# Editing an antibody Fv against Shewanella TonB

The target, from the Shewanella energy transducer TonB: MDKATQHCQVIGNMRPWSVDQEQRPLFRAVPGYPIQYARMSREGWVNVEVTVNEQGFVSHVEVLDSKGGKQFETETVKAVSKWRYAPKFVDGKPVSAKTWSKISCTL

The starting antibody Fv: VH: QVQLQQSGPRLVRPSQTLSLTCAISGDSDDDSYSRWSWIRQSPSRGLEWLGRTYYQSSWYNDYAVSVKSRITVNPDTSRNQFTLQLNSVTPEDTALYYCARTMRITGEGSIFSFDYWGQGTLVTVSS VL: QSALTQPASVSGSPGQSITISCTGTSSDGANINLANWYQQHPDKAPKVLLYEVTKRASGVSSRFSGSKSGNTASLTISGLQAEDQADYHCSSRAFDNSWVFGGGTKLTVL

Modelled complex:
């Protein structure tokens, strides 16, 4: 019951880039729900800018905004740092590029 | 309310380092929400973003490709300020230099707009 | 070469509406979905008018509105007033963590 109602999930990519070929997510683990926040029935969300390097690994995560508290940000950065993508290609070569994601944590 | 006050020399000789300081006052907000940039303006190139620094578990920098080999932007948290160093200047670096902030706020903040600007410092690079 | 293209100048009479365009290219990676607009009066720092294409900054008159179609963002000023005479800059986030600015548009109020 409790685990089924509390969770963090990716609620879609904002695609602010106008691109013909984008990085495609290959693996996206969701953040863990902060225990203290779950006890307080605190909900929130985090918007992140994700830098995907030429190898498809996440090389940086910038928190763009959030709601609900800094522990949501910490858990989100930890999880997003493990994400994997197919890299973006320009002229047949992989390049570092950015994408956005929003992660929502609800009970 | 954030206020950005710039200081630094207005005349720099070619090949020297241009150094400017931006003092931050009037705000006790969590610094992890602010991103600190330098932007310059010239008749030939218009507004040109140069680089930024911000704190998220550690300090990060991003620099424009055009100046990446010559620029450093450093925070100075003890004085609540940040600095620009641009090495090996030429007359093409003559411009009006601004410091500026992008801000995130929990919720619906403006994350990619420069909401506060310093007063501007005209830096001339000439012999 | 700016990744964002603006007309160099526009003009209008008091009471009219004018529109300033800002066009990105798909190859430059400028993200027009996050376009910002700044107003700059002579000898002053730029002041943010709009962000995220359509959202007005605090204290900005509803006479300023923004829109987007395809790879072009637009700033519309309705009920043009003499104090609207200024330079207008668009900007956006680029793929490489940078910001790009348009070349600027000088608005003359006749």

The site centres on a target strand running from His60 to Lys67, where acidic Glu62 and Asp65 flank hydrophobic Val63 and Leu64. Nearby, the target presents Glu49, Glu73, a loop bearing Pro16 and Trp17, and a strand bearing Lys98 and Trp100.

All structures and binding effects here are computed and would need confirming by experiment. Numbering is sequential along each chain. Each round edits the best design so far, called the reference.

## Round 1: heavy-chain T106R, light-chain D96T

Q: Evaluate these edits: better binder, worse binder, or equivalent?

A: A better binder is predicted, and both edits carry forward. The old and new residues only graze the target, but the pose shifts. Light-chain Phe95 gains a backbone hydrogen bond with target Lys98, while some packing on target Trp17 and Leu64 is lost. Added positive charge may suit this acidic site.

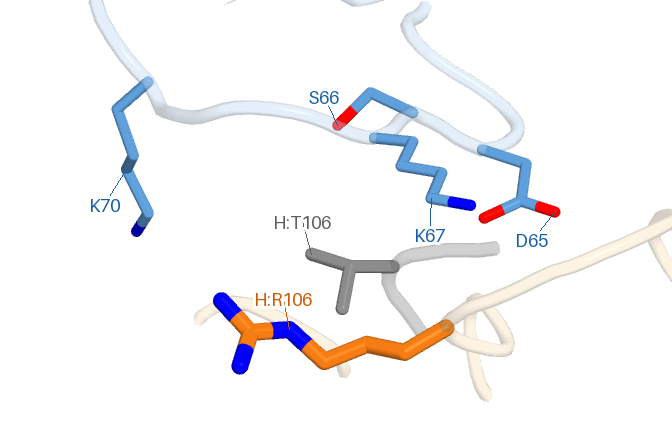
Heavy-chain T106R near target Asp65, Ser66 and Lys67, with the old side chain gray, the new one orange and the target blue. Throughout, dashed lines are the polar contacts of just the one model drawn; the text goes by what most predictions agree on, which may be fewer bonds.

## Round 2: heavy-chain Y54R and Q56K, light-chain F95W

Q: After these edits, does the antibody bind more or less avidly?

A: Far less avidly, the prediction suggests, and the reference stays. No reliable pose emerges. In the reference, heavy-chain Tyr54 hydrogen-bonds to target His60, heavy-chain Gln56 to the backbone of target Val61 and Val63, and light-chain Phe95 to target Lys98 through their backbones. Long cationic side chains may fit the heavy-chain positions poorly.

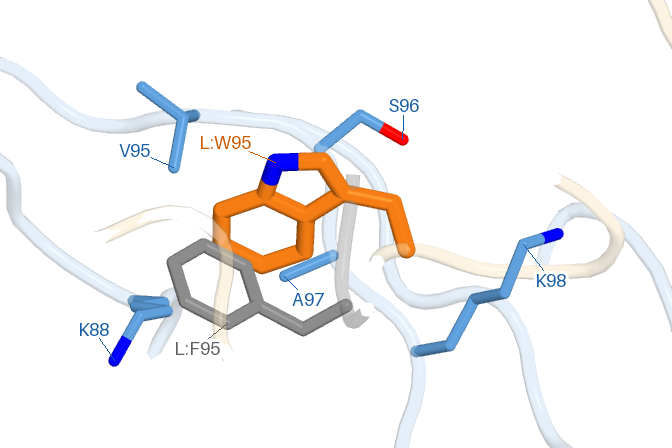
Light-chain F95W, overlaid on the reference pose, near target Lys88 and Lys98.

## Round 3: heavy-chain R104Y and I105P

Q: Do these edits bring about stronger binding than the reference's?

A: No; predicted binding roughly matches the reference, which stays. Heavy-chain Arg104 lies against target Val63 and Leu64 and forms a salt bridge with Glu73, whereas tyrosine rests on target Asp65. Position 105 makes little contact either way. The salt bridge appears replaceable here.

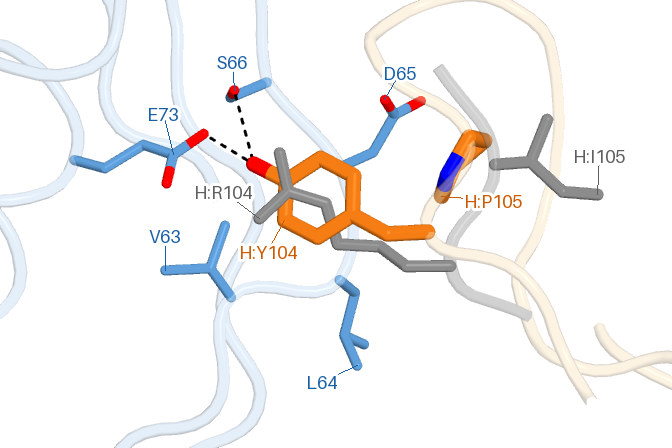
Heavy-chain R104Y and I105P near target Leu64, Asp65 and Glu73.

## Round 4: heavy-chain Q56K, R104Y and G107N, light-chain L34Y

Q: Which tag fits this variant: better, worse or tie?

A: Worse, by a large predicted margin, so it is dropped. No dependable pose is found. The edits affect heavy-chain Gly107, whose backbone bonds to target Asp65, and light-chain Leu34, which touches target Trp17. Since R104Y is tolerated in round 3 and Q56K recurs from round 2, losing glutamine's hydrogen bonds is a plausible cause.

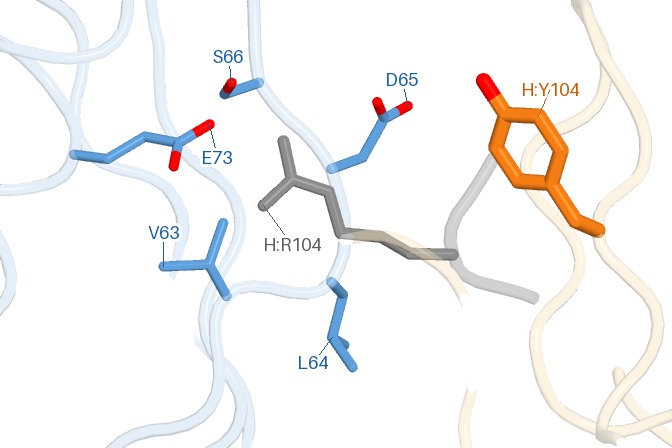
Heavy-chain R104Y, overlaid on the reference pose, near target Val63, Leu64 and Glu73.

## Round 5: heavy-chain R35I and E108H

Q: Should this variant be considered a downgrade from the reference?

A: Yes, a predicted downgrade, and it is set aside. Heavy-chain Arg35 forms a salt bridge with target Glu62 and hydrogen-bonds to the backbone of target Val63. Isoleucine's side chain can do neither, and contacts gained elsewhere apparently fail to compensate. Position 108 is marginal before and after, making the lost arginine the likelier cause.

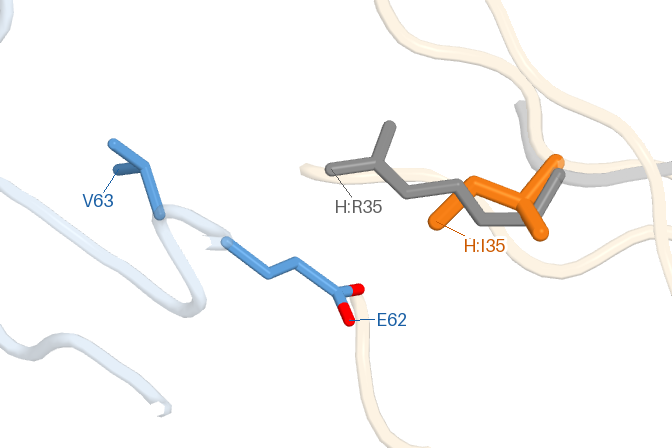
Heavy-chain R35I beside target Glu62 and Val63.

## Round 6: heavy-chain D30S, I105R and I111S

Q: Do these edits confer improved recognition of the target?

A: Yes, modelled recognition improves, and all three carry forward. Both isoleucines make little or no contact. In their place, heavy-chain Arg105 settles against target Asp65, and heavy-chain Ser111 meets target Leu64 and hydrogen-bonds to its backbone. Polar side chains seem to suit this acid and accessible backbone. Position 30 has no lasting contact either way.

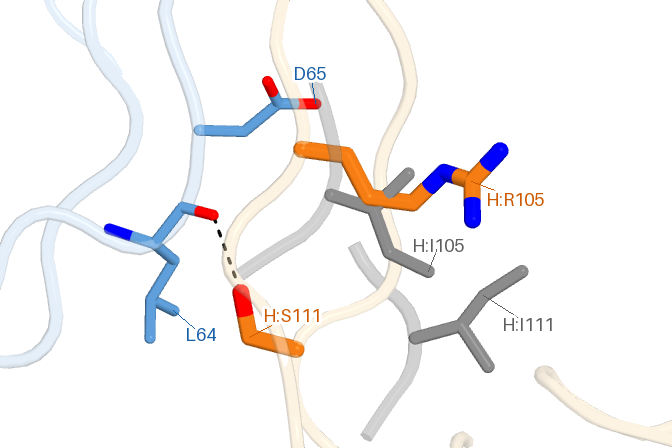
Heavy-chain I105R and I111S beside target Leu64 and Asp65.

## Round 7: heavy-chain R35L, light-chain N31A, L34I and R93K

Q: Evaluate this set: better binder, worse binder, or equivalent?

A: A far worse binder is predicted, with no trustworthy pose, and the reference stands. There, light-chain Asn31 and Leu34 touch target Trp17, and light-chain Arg93 pairs with target Glu49 and Glu62. Lysine keeps the charge but lacks arginine's broad hydrogen-bonding group. Together with R35L, that probably leaves target Glu62 poorly partnered.

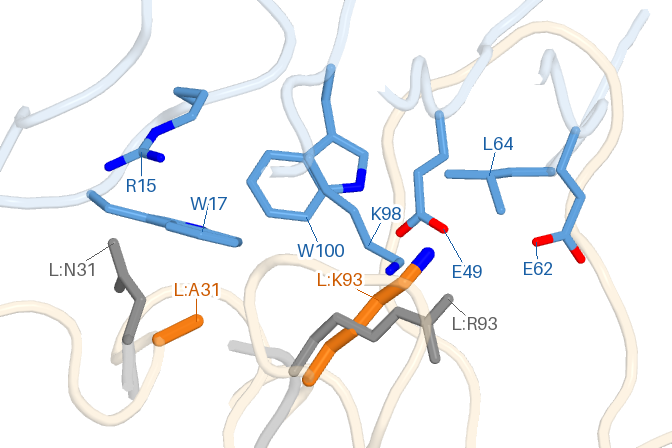
Light-chain R93K and N31A, overlaid on the reference pose, near target Trp17, Glu49 and Glu62.

## Round 8: heavy-chain R35Y, Y60L and G107P

Q: With these edits, is the target bound more or less avidly?

A: Much less avidly, by computation, so none is kept. The antibody cannot be placed with confidence. Heavy-chain Arg35 is again removed, and heavy-chain Tyr60 no longer offers a ring to target His60. Proline may also distort the loop where heavy-chain Gly107 bonds through its backbone to target Asp65 and Ser66.

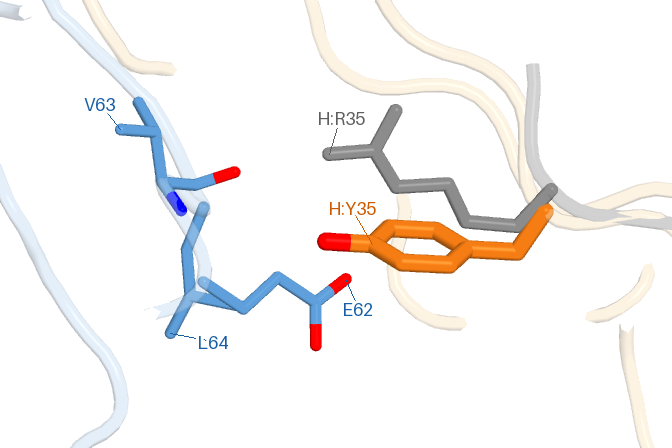
Heavy-chain R35Y, overlaid on the reference pose, near target Glu62, Val63 and Leu64.

## Round 9: heavy-chain E108Y, light-chain S26Y, N31I and N33W

Q: Does this combination produce stronger binding than the reference's?

A: No; computed binding is about level, and the reference remains. Light-chain positions 31 and 33 leave target Trp17, the isoleucine for target Val19 and the tryptophan for target Met14 and Trp100. Light-chain Tyr26 only brushes target Ser18, and heavy-chain position 108 loses a backbone hydrogen bond to target Asp65. Gains and losses may cancel.

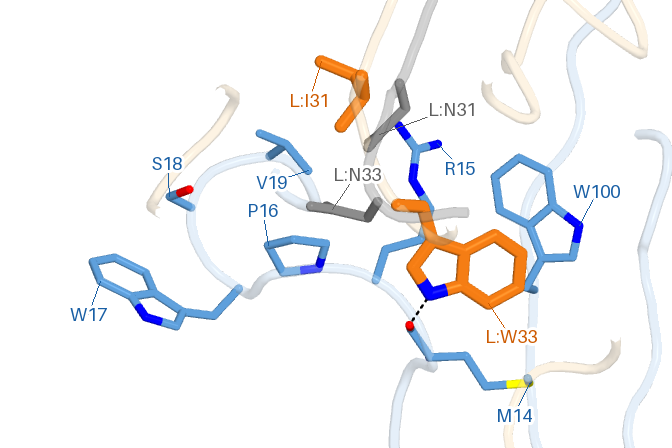
Light-chain N33W and N31I near target Met14, Trp17, Val19 and Trp100.

## Round 10: heavy-chain Q56Y and F112N

Q: How would you tag this variant: better, worse or tie?

A: Worse, greatly so in the prediction, and it is discarded. No credible pose results. The amide of heavy-chain Gln56 can both donate and accept hydrogen bonds along the target backbone, in a geometry tyrosine is unlikely to copy. F112N also removes a hydrophobic partner of target Leu64, so either edit could be responsible.

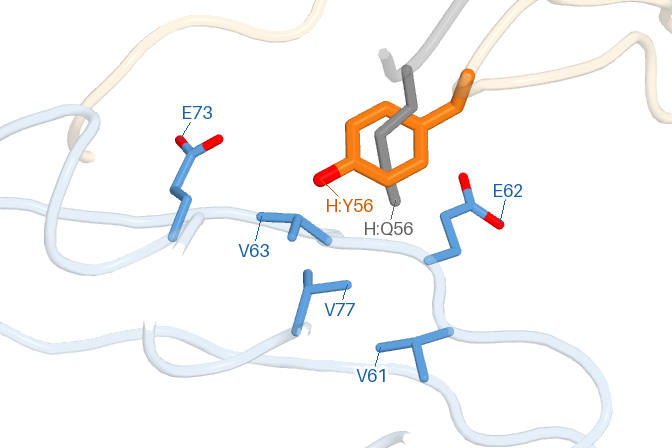
Heavy-chain Q56Y near target Val61, Glu62 and Val63.

## Round 11: heavy-chain R105P, R106T and S111I, light-chain T96D

Q: Does this variant count as a downgrade from the reference?

A: Yes, a large predicted downgrade, so the reference holds. Heavy-chain Pro105 still touches target Asp65, but heavy-chain positions 106 and 111 lose their hydrogen bonds to target Asp65 and Leu64, respectively. Light-chain position 96 loses its faint contacts, and the pose shifts. Three edits restore starting residues, which supports the collective value of the earlier changes.

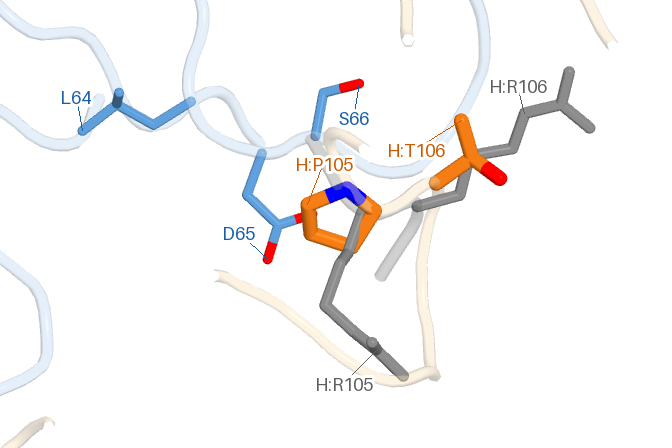
Heavy-chain R105P and R106T near target Leu64, Asp65 and Ser66.

## Round 12: heavy-chain R105I, light-chain A94I

Q: Does this pair improve recognition of the target?

A: No, predicted recognition worsens, and neither edit stays. Heavy-chain Ile105 only skims target Asp65, where arginine sits snugly, and heavy-chain Arg104 loses its packing against target Leu64. Light-chain position 94 makes scant contact in either form. Losing a positive charge beside the aspartate is a reasonable explanation, though A94I may contribute.

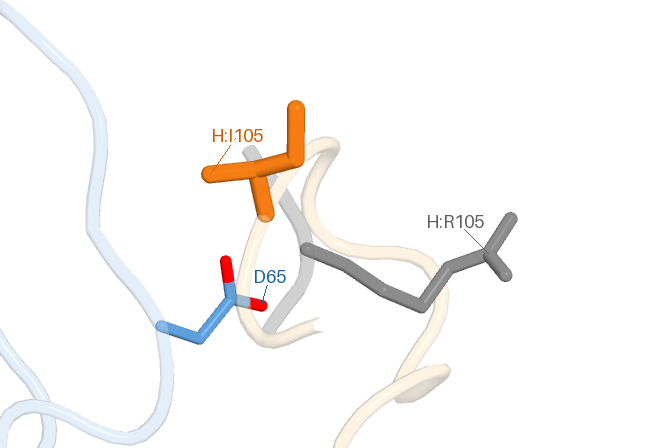
Heavy-chain R105I beside target Asp65.

## Round 13: light-chain L34Y, A94I and F95L

Q: Evaluate this trio: better binder, worse binder, or equivalent?

A: A worse binder is expected, and the reference is unchanged. Light-chain position 34 moves from target Trp17 to Met14 and Trp100. Light-chain Leu95 trades the backbone bond with target Lys98 for packing against target Pro16, Lys98 and Trp100, while light-chain Ile94 has no stable contact. These contacts do not clearly explain the decline.

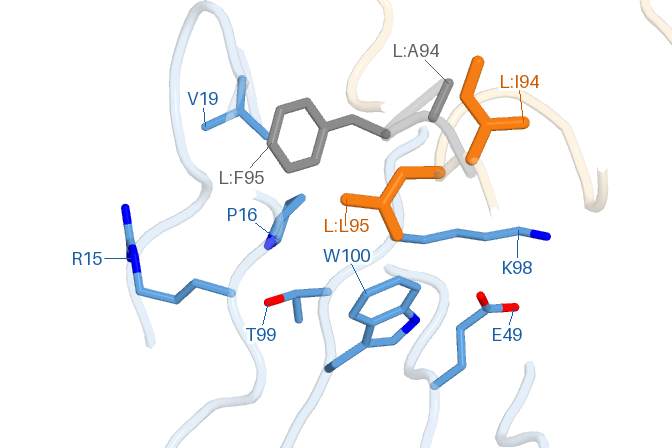
Light-chain F95L and A94I near target Pro16, Lys98 and Trp100.

## Round 14: heavy-chain R35Y, Y54G, Y60W and R105V

Q: After these edits, does the Fv bind more or less avidly?

A: Less avidly, as modelled, so they are dropped. Heavy-chain Trp60 adds a hydrogen bond to target His60, but glycine loses the one made by heavy-chain Tyr54. The replaced arginines' contacts with target Glu62, Val63 and Asp65 fade. The pose shifts, and heavy-chain Gln56 releases the target backbone. New bonds to target Ser66, Lys70 and Glu73 apparently do not repay these losses.

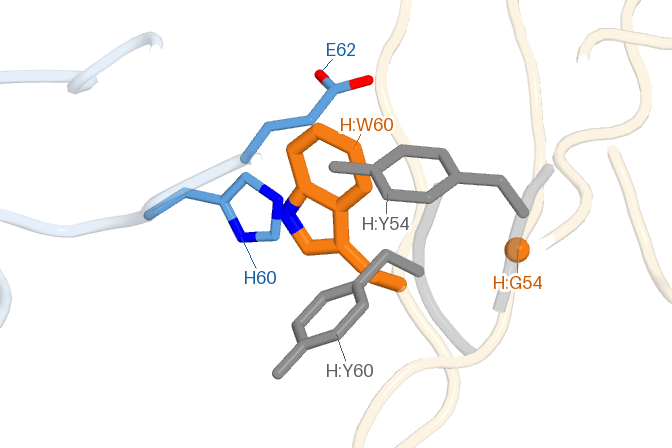
Heavy-chain Y60W and Y54G beside target His60 and Glu62.

## Round 15: heavy-chain Y54D and G109K

Q: Do these edits yield stronger binding than the reference's?

A: No, predicted binding weakens sharply, and the reference stays. Heavy-chain Asp54 hardly reaches target His60 and loses tyrosine's packing against target Glu62, which may repel it. Heavy-chain Lys109 lacks glycine's backbone bond to target Asp65. Although new contacts form elsewhere, heavy-chain Gln56 again loses its hold, suggesting that Tyr54 helps position it.

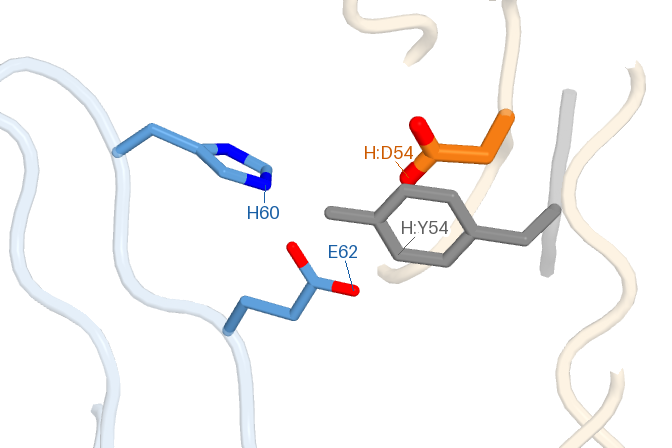
Heavy-chain Y54D beside target His60 and Glu62.

## Round 16: heavy-chain D29I, light-chain N97P, S98P and W99Y

Q: Which tag applies here: better, worse or tie?

A: Better, by prediction, and all four edits carry forward. None of these positions makes firm contact before or after, so the effect seems indirect. Light-chain Phe95 exchanges its backbone bond with target Lys98 for packing against target Lys98 and Thr99, and heavy-chain Arg104 loses a hydrogen bond to target Ser66. The prolines may stiffen their loop in a useful shape, but no edit is tested alone.

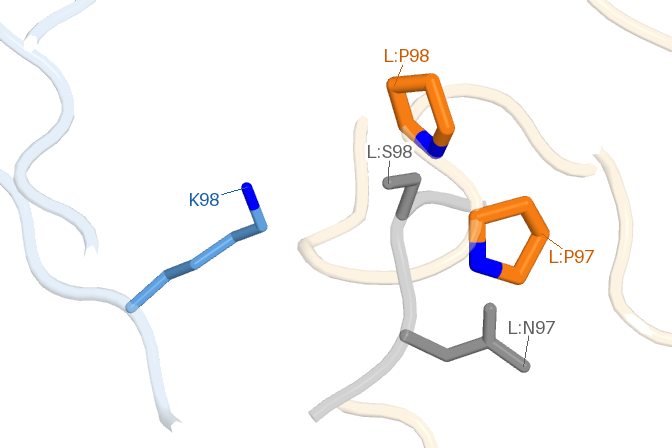
Light-chain S98P and N97P near target Lys98.

## Round 17: light-chain R93S and F95T

Q: Should we regard this variant as a downgrade from the reference?

A: Yes, a steep computed downgrade, and it is not kept. Light-chain Ser93 cannot form arginine's salt bridges with target Glu49 and Glu62. Light-chain Thr95 still meets target Lys98 but loses phenylalanine's packing against target Thr99 and Trp100. Both lost charge pairing and reduced surface cover could contribute.

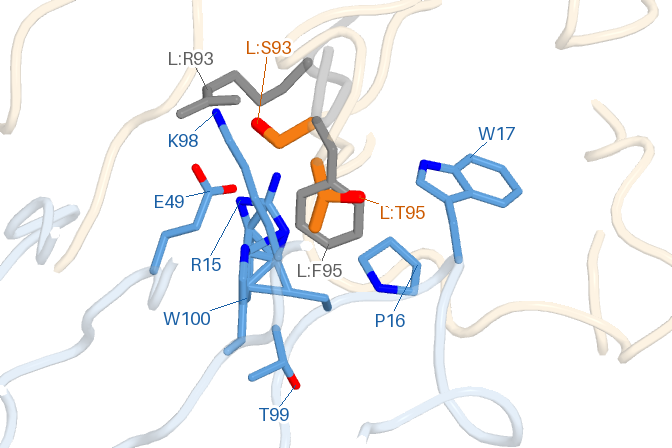
Light-chain F95T and R93S near target Glu49, Lys98 and Trp100.

## The final design

The best design is that of round 16, predicted to bind far better than the start. It carries heavy-chain D29I, D30S, I105R, T106R and I111S, and light-chain D96T, N97P, S98P and W99Y.

Its sequence: VH: QVQLQQSGPRLVRPSQTLSLTCAISGDSISDSYSRWSWIRQSPSRGLEWLGRTYYQSSWYNDYAVSVKSRITVNPDTSRNQFTLQLNSVTPEDTALYYCARTMRRRGEGSSFSFDYWGQGTLVTVSS VL: QSALTQPASVSGSPGQSITISCTGTSSDGANINLANWYQQHPDKAPKVLLYEVTKRASGVSSRFSGSKSGNTASLTISGLQAEDQADYHCSSRAFTPPYVFGGGTKLTVL

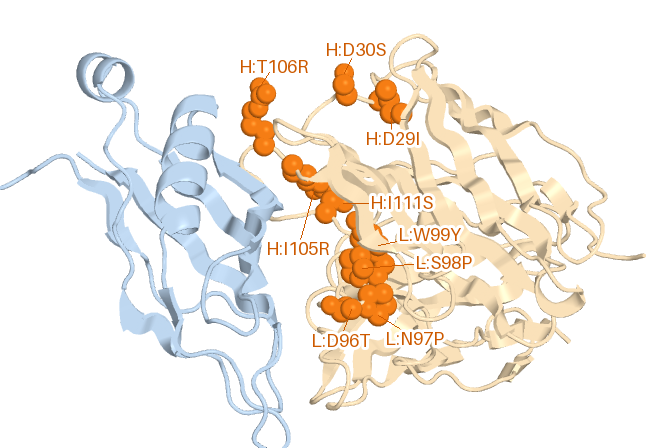
The final complex, with the target pale blue, the binder pale orange and side chains that differ from the start as orange spheres.

## What this target wants from a binder

The predictions favor arginines around target Glu62: heavy-chain Arg35, heavy-chain Arg52 (never edited) and light-chain Arg93, which also reaches target Glu49. Along the same strand, they favor aromatics at heavy-chain positions 54 and 60 against target His60, glutamine at heavy-chain position 56 for backbone hydrogen bonding, and heavy-chain Phe112 against target Leu64. Light-chain Phe95 supplies aromatic cover from target Lys98 to Trp100.

Near target Asp65 and Ser66, the favored heavy-chain loop has arginines at 105 and 106, serine at 111, and glycines at 107 and 109 whose backbones bond to the target. Heavy-chain position 104 and light-chain positions 31 and 33 appear more tolerant.

The predictions disfavor removing the arginines that face target Glu62, placing an acid at heavy-chain position 54, or replacing heavy-chain Tyr54 and Gln56 even with positive residues. Extra hydrophobic bulk at the rim brings no evident gain. Every round combines edits, so these preferences for individual positions remain inferences.